The target is a DUF177 domain-containing protein from Desulfovibrionales: MVEHWIGLTNLPAHGREFSFDDQDIWREFWKEFQYDMDIVTPFAAKLNIVPQQDGYLIQGHLGGTVKTVCHRCLEEAEVVIDHDFDAYEAHEDVDLLEDEPSHLRNVDTGWELDVAGLLWEEFLLALPEKILCADTCLGLCPQCGKNRNLESCACDNPGSQSPLARALQGLKIKTN

The starting design is a 63-residue minibinder: QDYVRIEIGYLRLVDKNGNEMRMQAAVKFDKDGNPIYPPIVLRLLRKKGYFITELRTRKRRRQ

A model of the two together, with the target as the first chain:
């Protein structure tokens, strides 16, 4: 599991800024969790970590650009990450609920935060619901598989069917 | 798609050959509590023949 622990001892009351520009954590997370992504613009994160009575407030920004696969036509799509976030990591969550895990740990030298895990979660939350090569993407033809953004096919005409489309109609294949 | 919350999901999946994998993804939930999986998960289920065997979630605190 990818992780990066930082010490939170002696933080001033107004907080302290931490900067992270490690690129390998993203490649390791993508490999581990089967995300087909590559870096286009290097990731940069800044976290202001403010001590509270019951934990830590994390106020941050995550920026970067990735390329991945368009959800409709499977060609390359770029996703710009420009994500502001607030998170709270409570001391009480460390030992308590299975369904509320914490990125904190208490070790001999004090409290530590797993920044890699925190940033990975913020990355997942920042991903758009649909990743398209363009807003106007026409996708693949369901009959012949051609990329309708790059070429046209006869399957758009109701009276013209490919042999494959005709065969599939006879099979009553269900789609959800 | 209508959803009322989004949480970090911790998933275990099994393919047709019994190979297990772990995945983390942002999972949305509709008003009835049904999970709505993001496209990366749906691709594993629909095109690579994976089956989800476990879903656990982590709520994020915002104070």
């Amino acid at each position: 599991m990818v992780e990066h622990w930082i010490g939170l001892t002696n933080l001033p009351a107004h907080g302290r800024e931490f900067s992270f520009d490690d690129q390998d954590i993203w490649r390791e997370f993508w490999k581990e969790f089967q995300y087909d992504m590559d870096i286009v613009t290097p990731f940069a994160a800044k976290l202001n970590i403010v001590p509270q009575q019951d934990g830590y407030l994390i106020q941050g920004h995550l920026g970067g650009t990735v390329k991945t696969v368009c959800h409709r036509c499977l060609e390359e799509a770029e996703v710009v990450i420009d994500h502001d976030f607030d998170a709270y990591e409570a001391h009480e969550d460390v030992d308590l609920l299975e369904d509320e895990p914490s990125h904190l740990r208490n070790v001999d030298t004090g409290w530590e935060l797993d920044v890699a895990g925190l940033l990975w979660e913020e990355f997942l939350l920042a991903l758009p619901e649909k990743i398209l090569c363009a807003d106007t993407c026409l996708g693949l033809c369901p009959q012949c598989g051609k990329n309708r953004n790059l070429e046209s096919c006869a399957c758009d005409n109701p009276g013209s069917q490919s042999p494959l489309a005709r065969a599939l109609q006879g099979l009553k294949i269900k789609t959800n | 798609q209508d959803y009322v919350r989004i949480e970090i999901g911790y998933l275990r999946l099994v393919d047709k050959n019994g190979n297990e994998m772990r995945m983390q993804a942002a999972v949305k939930f509709d008003k009835d509590g049904n999970p709505i999986y993001p496209p990366i998960v749906l691709r594993l289920l629909r095109k690579k023949g994976y089956f989800i065997t476990e879903l656990r979630t982590r709520k994020r605190r915002r104070q």

The site centers on a helical stretch of the target, where L124 and L125 offer a hydrophobic surface beside W120, E121 and E122. Binder strand residues I6, I8 and A26 cover the leucines, while R58 and R60 pair with the glutamates. The binder's helix meets the target's loops at Y35 and H71. All structures and binding effects described here are computed, not measured. Each step makes a substitution in the binder and compares it with the baseline, the best design up to that point.

The first step is L45K, at a helix leucine with no lasting target contact. The predicted result is that binding deteriorates. The variant cannot be placed reliably on the target, so contacts offer no explanation; the leucine may support the binder's own fold.

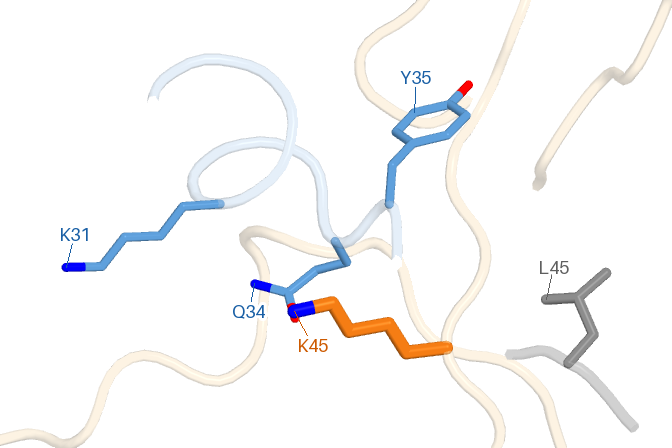
L45K laid onto the earlier design's pose, with the old side chain in gray, the new one in orange and target K31, Q34 and Y35 in blue. In every panel, a dashed line is a polar contact in that particular model; only those that persist from model to model count as bonds in the text.

I6W replaces a first-strand isoleucine that rests against target L125. This variant should bind less tightly than the baseline. No dependable binding geometry emerges, perhaps because an indole is too bulky for the space beside that leucine.

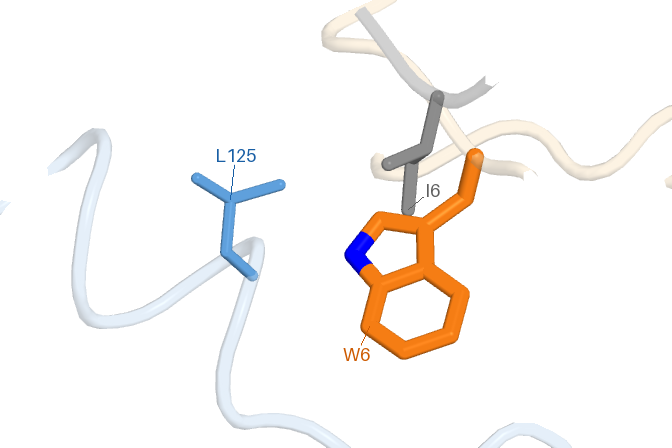
I6W with target L125.

R22F changes a second-strand arginine that only grazes target M1, E32 and F33. As modeled, it appears to impair binding. The binder's placement becomes uncertain, which the arginine's marginal contacts do not explain.

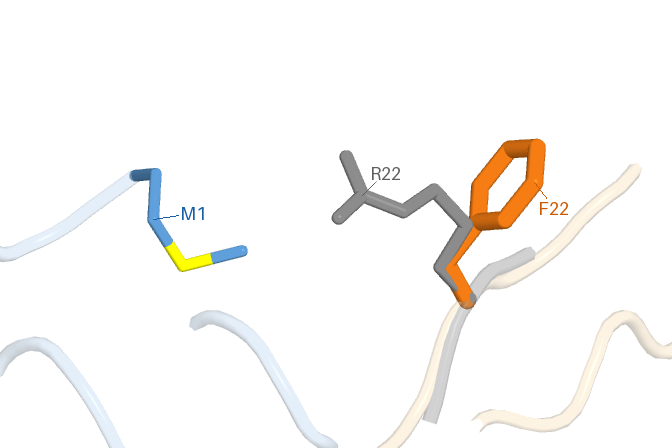
R22F laid onto the earlier design's pose, with target M1.

L44F alters a helix leucine that makes no consistent contact with the target. It probably improves binding greatly, according to the prediction, and is carried forward. F44 lies against target Q34, suggesting that the larger ring spans a gap that leucine cannot. Binder P39 also gains contact with target E129, and binder R56 forms a salt bridge with target D99.

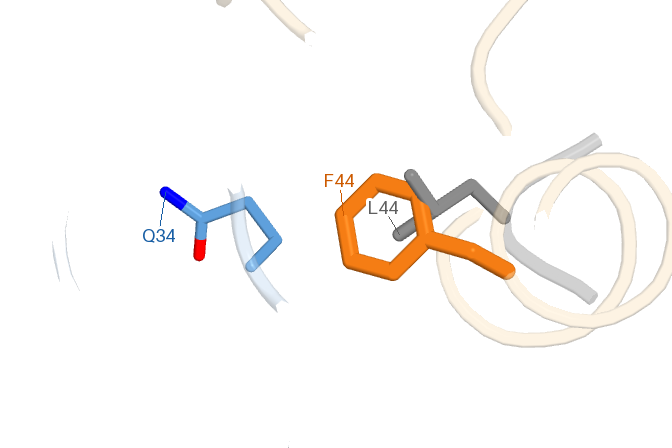
L44F with target Q34.

M21T shortens a second-strand methionine that touches target Q34 in the new baseline. The variant is predicted to be by far the weaker binder. Threonine loses the contact, the binder shifts, and its Q24 gives up hydrogen bonds to target Y35 and W120 while gaining one to Q34. The long methionine may help hold this strand in position.

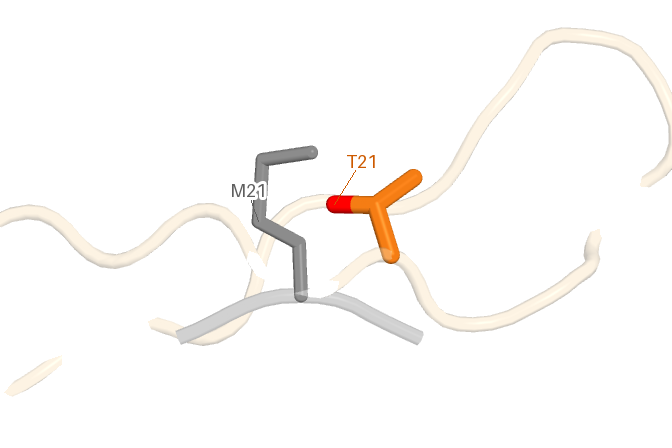
M21T, with the old binder laid onto the new pose.

Q24Y replaces a second-strand glutamine that sits against target F33, hydrogen-bonds to target W120 and bonds through its backbone to target Y35. The computed outcome is that binding deteriorates sharply. No reliable complex is obtained. Tyrosine probably cannot reproduce the amide's hydrogen-bond geometry among these aromatic side chains.

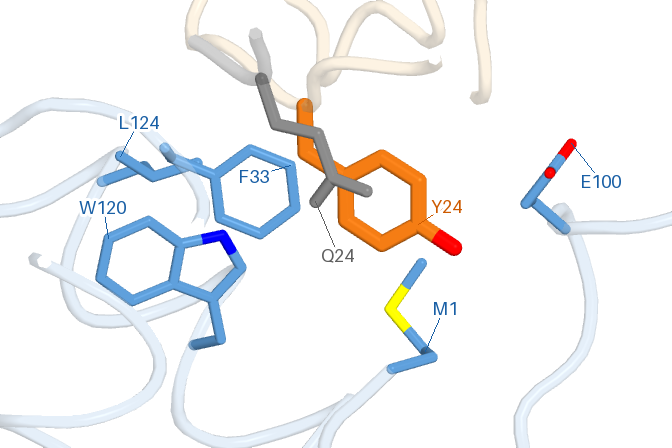
Q24Y with target M1, F33, E100, W120 and L124.

K28R exchanges a second-strand lysine that forms a salt bridge with target E129. The variant is expected to bind more tightly, and it becomes the baseline. R28 lies against E129 without the salt bridge, while binder M23 and P39 lose their packing against target Y35 and E129, respectively. The broad guanidinium group may fit this loop better, although the contacts do not clearly account for the gain.

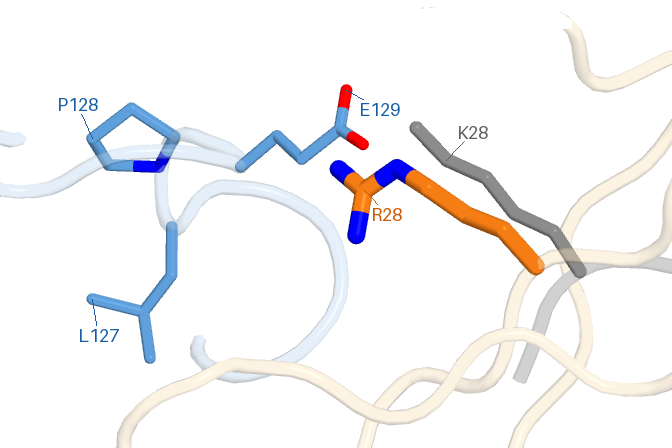
K28R with target L127, P128 and E129.

Q24I puts a branched hydrocarbon in place of the glutamine that engages target F33, Y35 and W120. In the model, it appears to impair binding severely. I24 keeps the backbone bond to Y35 and nestles against target F33, W120 and L124, but cannot hydrogen-bond to W120. Added hydrophobic contact seems a poor replacement for that polar interaction.

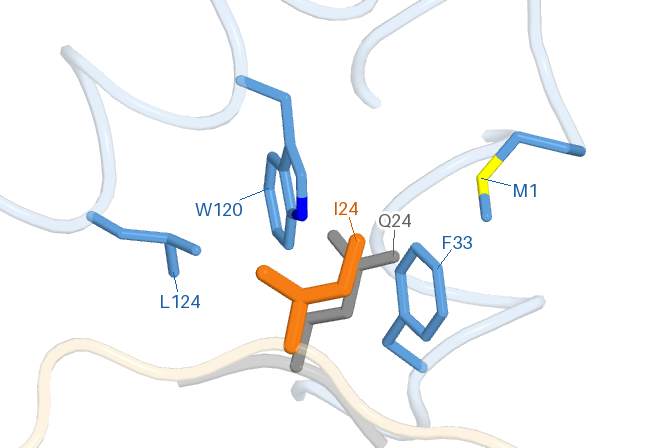
Q24I with target M1, F33, W120 and L124.

P39E replaces a helix proline that contacts target H71. The prediction is that it improves binding, and it joins the baseline. E39 retains H71, reaches target K130 and makes a main-chain hydrogen bond with the backbone of target E129. Proline has no amide hydrogen to donate, so freeing the backbone is a likely source of the gain. Elsewhere, binder R12 and R22 pair with target D99, and binder R28 bonds to the backbone of target L127.

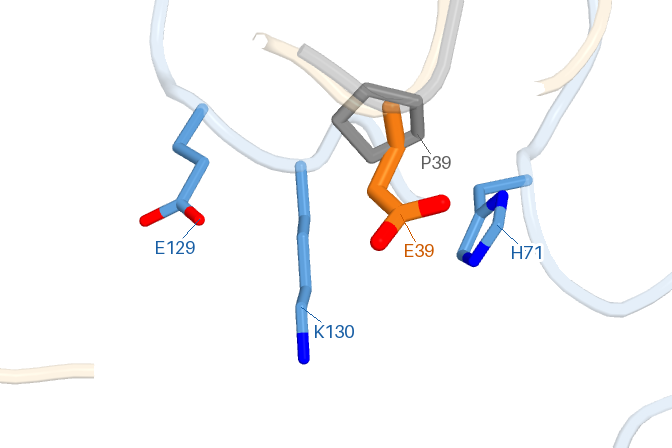
P39E with target H71, E129 and K130.

G9A adds a methyl group to a first-strand glycine with no persistent target contact. Compared with the baseline, the variant is computed to be the weaker binder. A9 also stays clear of the target, but binder Y10 loses contact with target E100, and the bridges from binder R12 and R22 to target D99 disappear. The methyl may disturb how the strand sits within the binder.

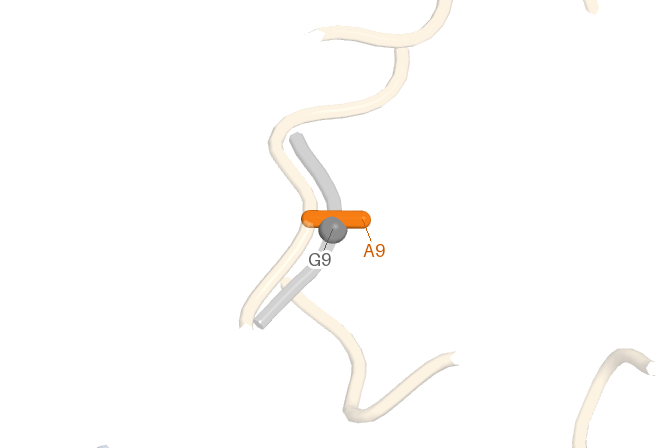
G9A, with no target residue near enough to be drawn.

Q24P returns to the glutamine held by target F33, Y35 and W120. The predicted effect is that binding deteriorates. P24 touches target F33 and L124 but lacks the hydrogen bonds to Y35 and W120. As with isoleucine, the missing side-chain amide is a plausible cause, and new contacts from binder M21 and F44 to target F33 do not compensate.

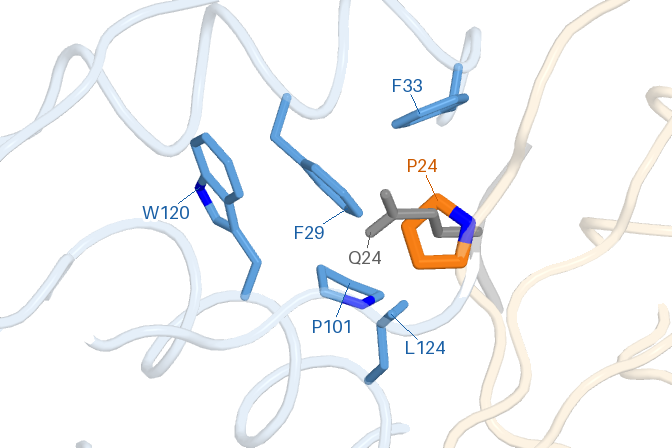
Q24P with target F29, F33, P101, W120 and L124.

A25W enlarges a second-strand alanine that only brushes target Y35 and L124. The variant should, by computation, bind less tightly than the baseline. Tryptophan engages those residues no better, and the binder moves, losing the I8 contact with target L124 and the Y10 hydrogen bond to target E121. The bulk seems to displace the sheet from the central helix.

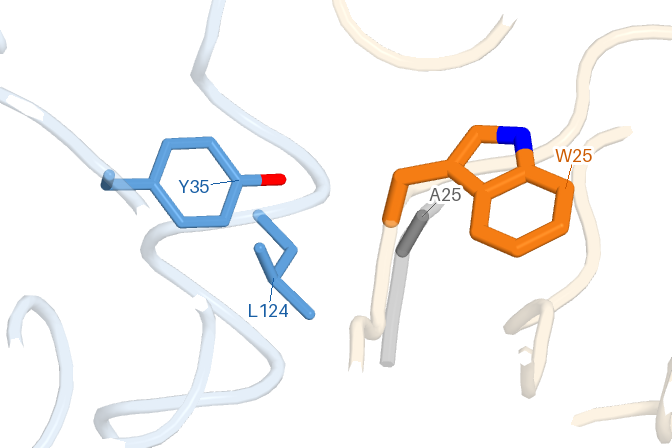
A25W with target Y35 and L124.

R43I replaces a helix arginine in marginal contact with target V69 and L74. As modeled, it appears to leave binding essentially unaffected, and it is not kept. I43 meets target H71, while binder R22 and R60 lose contacts with target D99 and L125, respectively. These changes may offset one another.

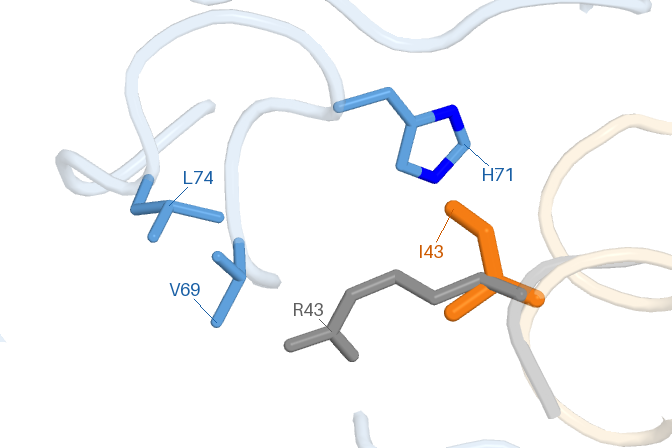
R43I with target V69, H71 and L74.

R61A truncates a loop arginine that lies along target Y88, A90 and D93 and forms salt bridges with target E92 and D93. It probably makes no real difference to predicted binding, so the baseline stands. A61 still touches Y88 and adds a backbone-to-backbone hydrogen bond with it. That bond may compensate, or the lost bridges may contribute little.

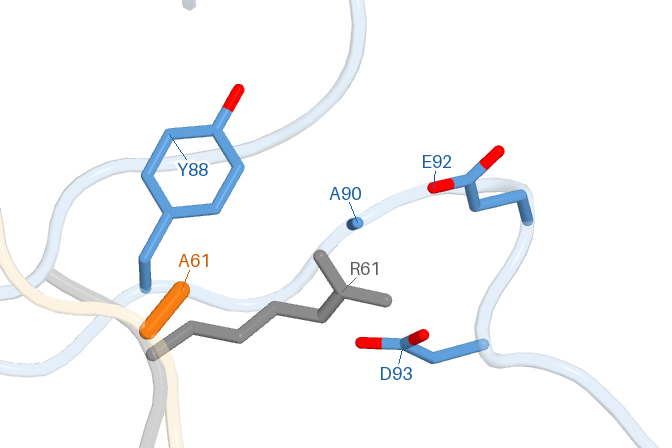
R61A with target Y88, A90, E92 and D93.

R62Y changes the neighboring loop arginine, which has no stable partner on the target. The variant is predicted to be neither stronger nor weaker and is not retained. Y62 rests against target D86, but this contact near the binder's terminus apparently adds little.

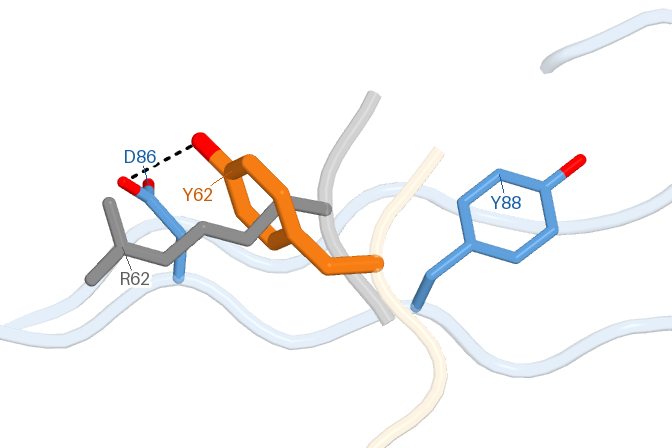
R62Y with target D86 and Y88.

E39W replaces the helix glutamate that contacts target H71 and K130 and bonds to the backbone of target E129. The computed result is that binding holds steady, and E39 stays. Tryptophan preserves all these interactions, although binder R22 loses its bridge to target D99. Such different side chains performing alike suggests that the benefit at position 39 comes from the backbone bond and packing rather than from charge.

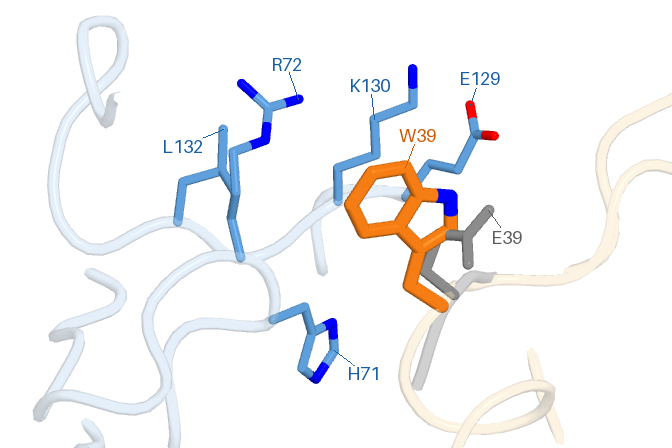
E39W with target H71, R72, E129, K130 and L132.

M23Q alters a second-strand methionine that skims target F33, Q34 and Y35. The variant is expected to bind about as well as the baseline and is not carried forward. Q23 lies against F33 and hydrogen-bonds to its backbone, a gain that may only repay the cost of removing water from the amide.

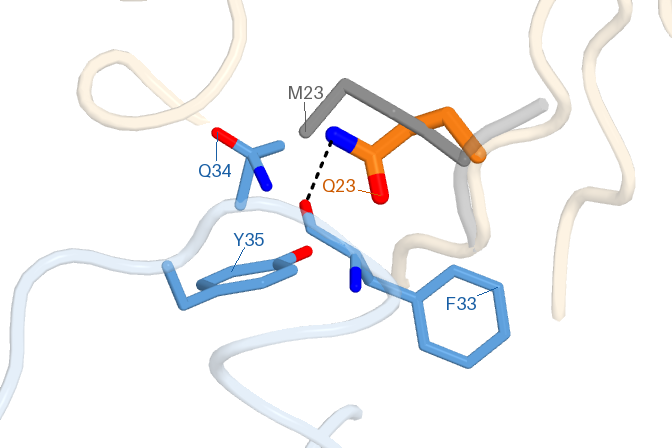
M23Q with target F33, Q34 and Y35.

The best design overall is L44F+K28R+P39E, predicted to bind far better than the starting design: QDYVRIEIGYLRLVDKNGNEMRMQAAVRFDKDGNPIYPEIVLRFLRKKGYFITELRTRKRRRQ

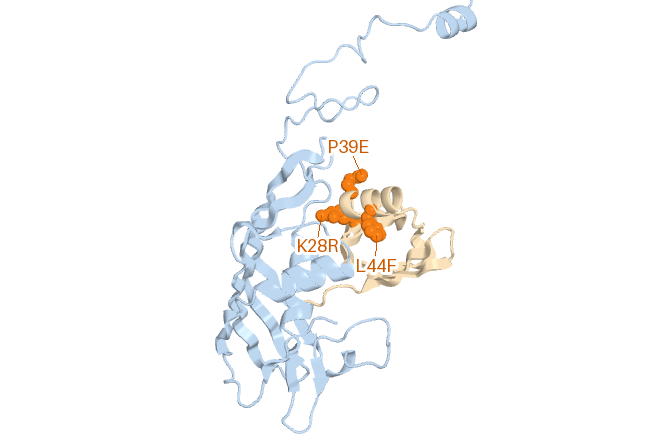
The whole final complex, with the target in pale blue, the binder in pale orange and the side chains that differ from the start as orange spheres.

For this target, the predictions favor a binder with compact hydrophobic side chains at positions 6, 8 and 26, covering target L124 and L125. They favor glutamine at binder position 24, where it hydrogen-bonds to target W120 and where tyrosine, isoleucine and proline all fare worse. Near target Q34, the binder does better with phenylalanine than leucine at 44, and with methionine than threonine at 21. Along the target loop from L127 to K130, it benefits from arginine at 28 and from a residue at 39 that can donate a backbone hydrogen bond, with glutamate and tryptophan serving about equally.

Around this core, binder Y10 and arginines 12, 22, 58 and 60 engage the target's acidic D99, E121 and E122, while binder positions 23, 43, 61 and 62 tolerate the substitutions tried without a predicted gain. The predictions argue against tryptophan at binder positions 6 or 25, alanine in place of G9, phenylalanine at 22 and lysine at 45, even though several of these positions have little direct contact with the target.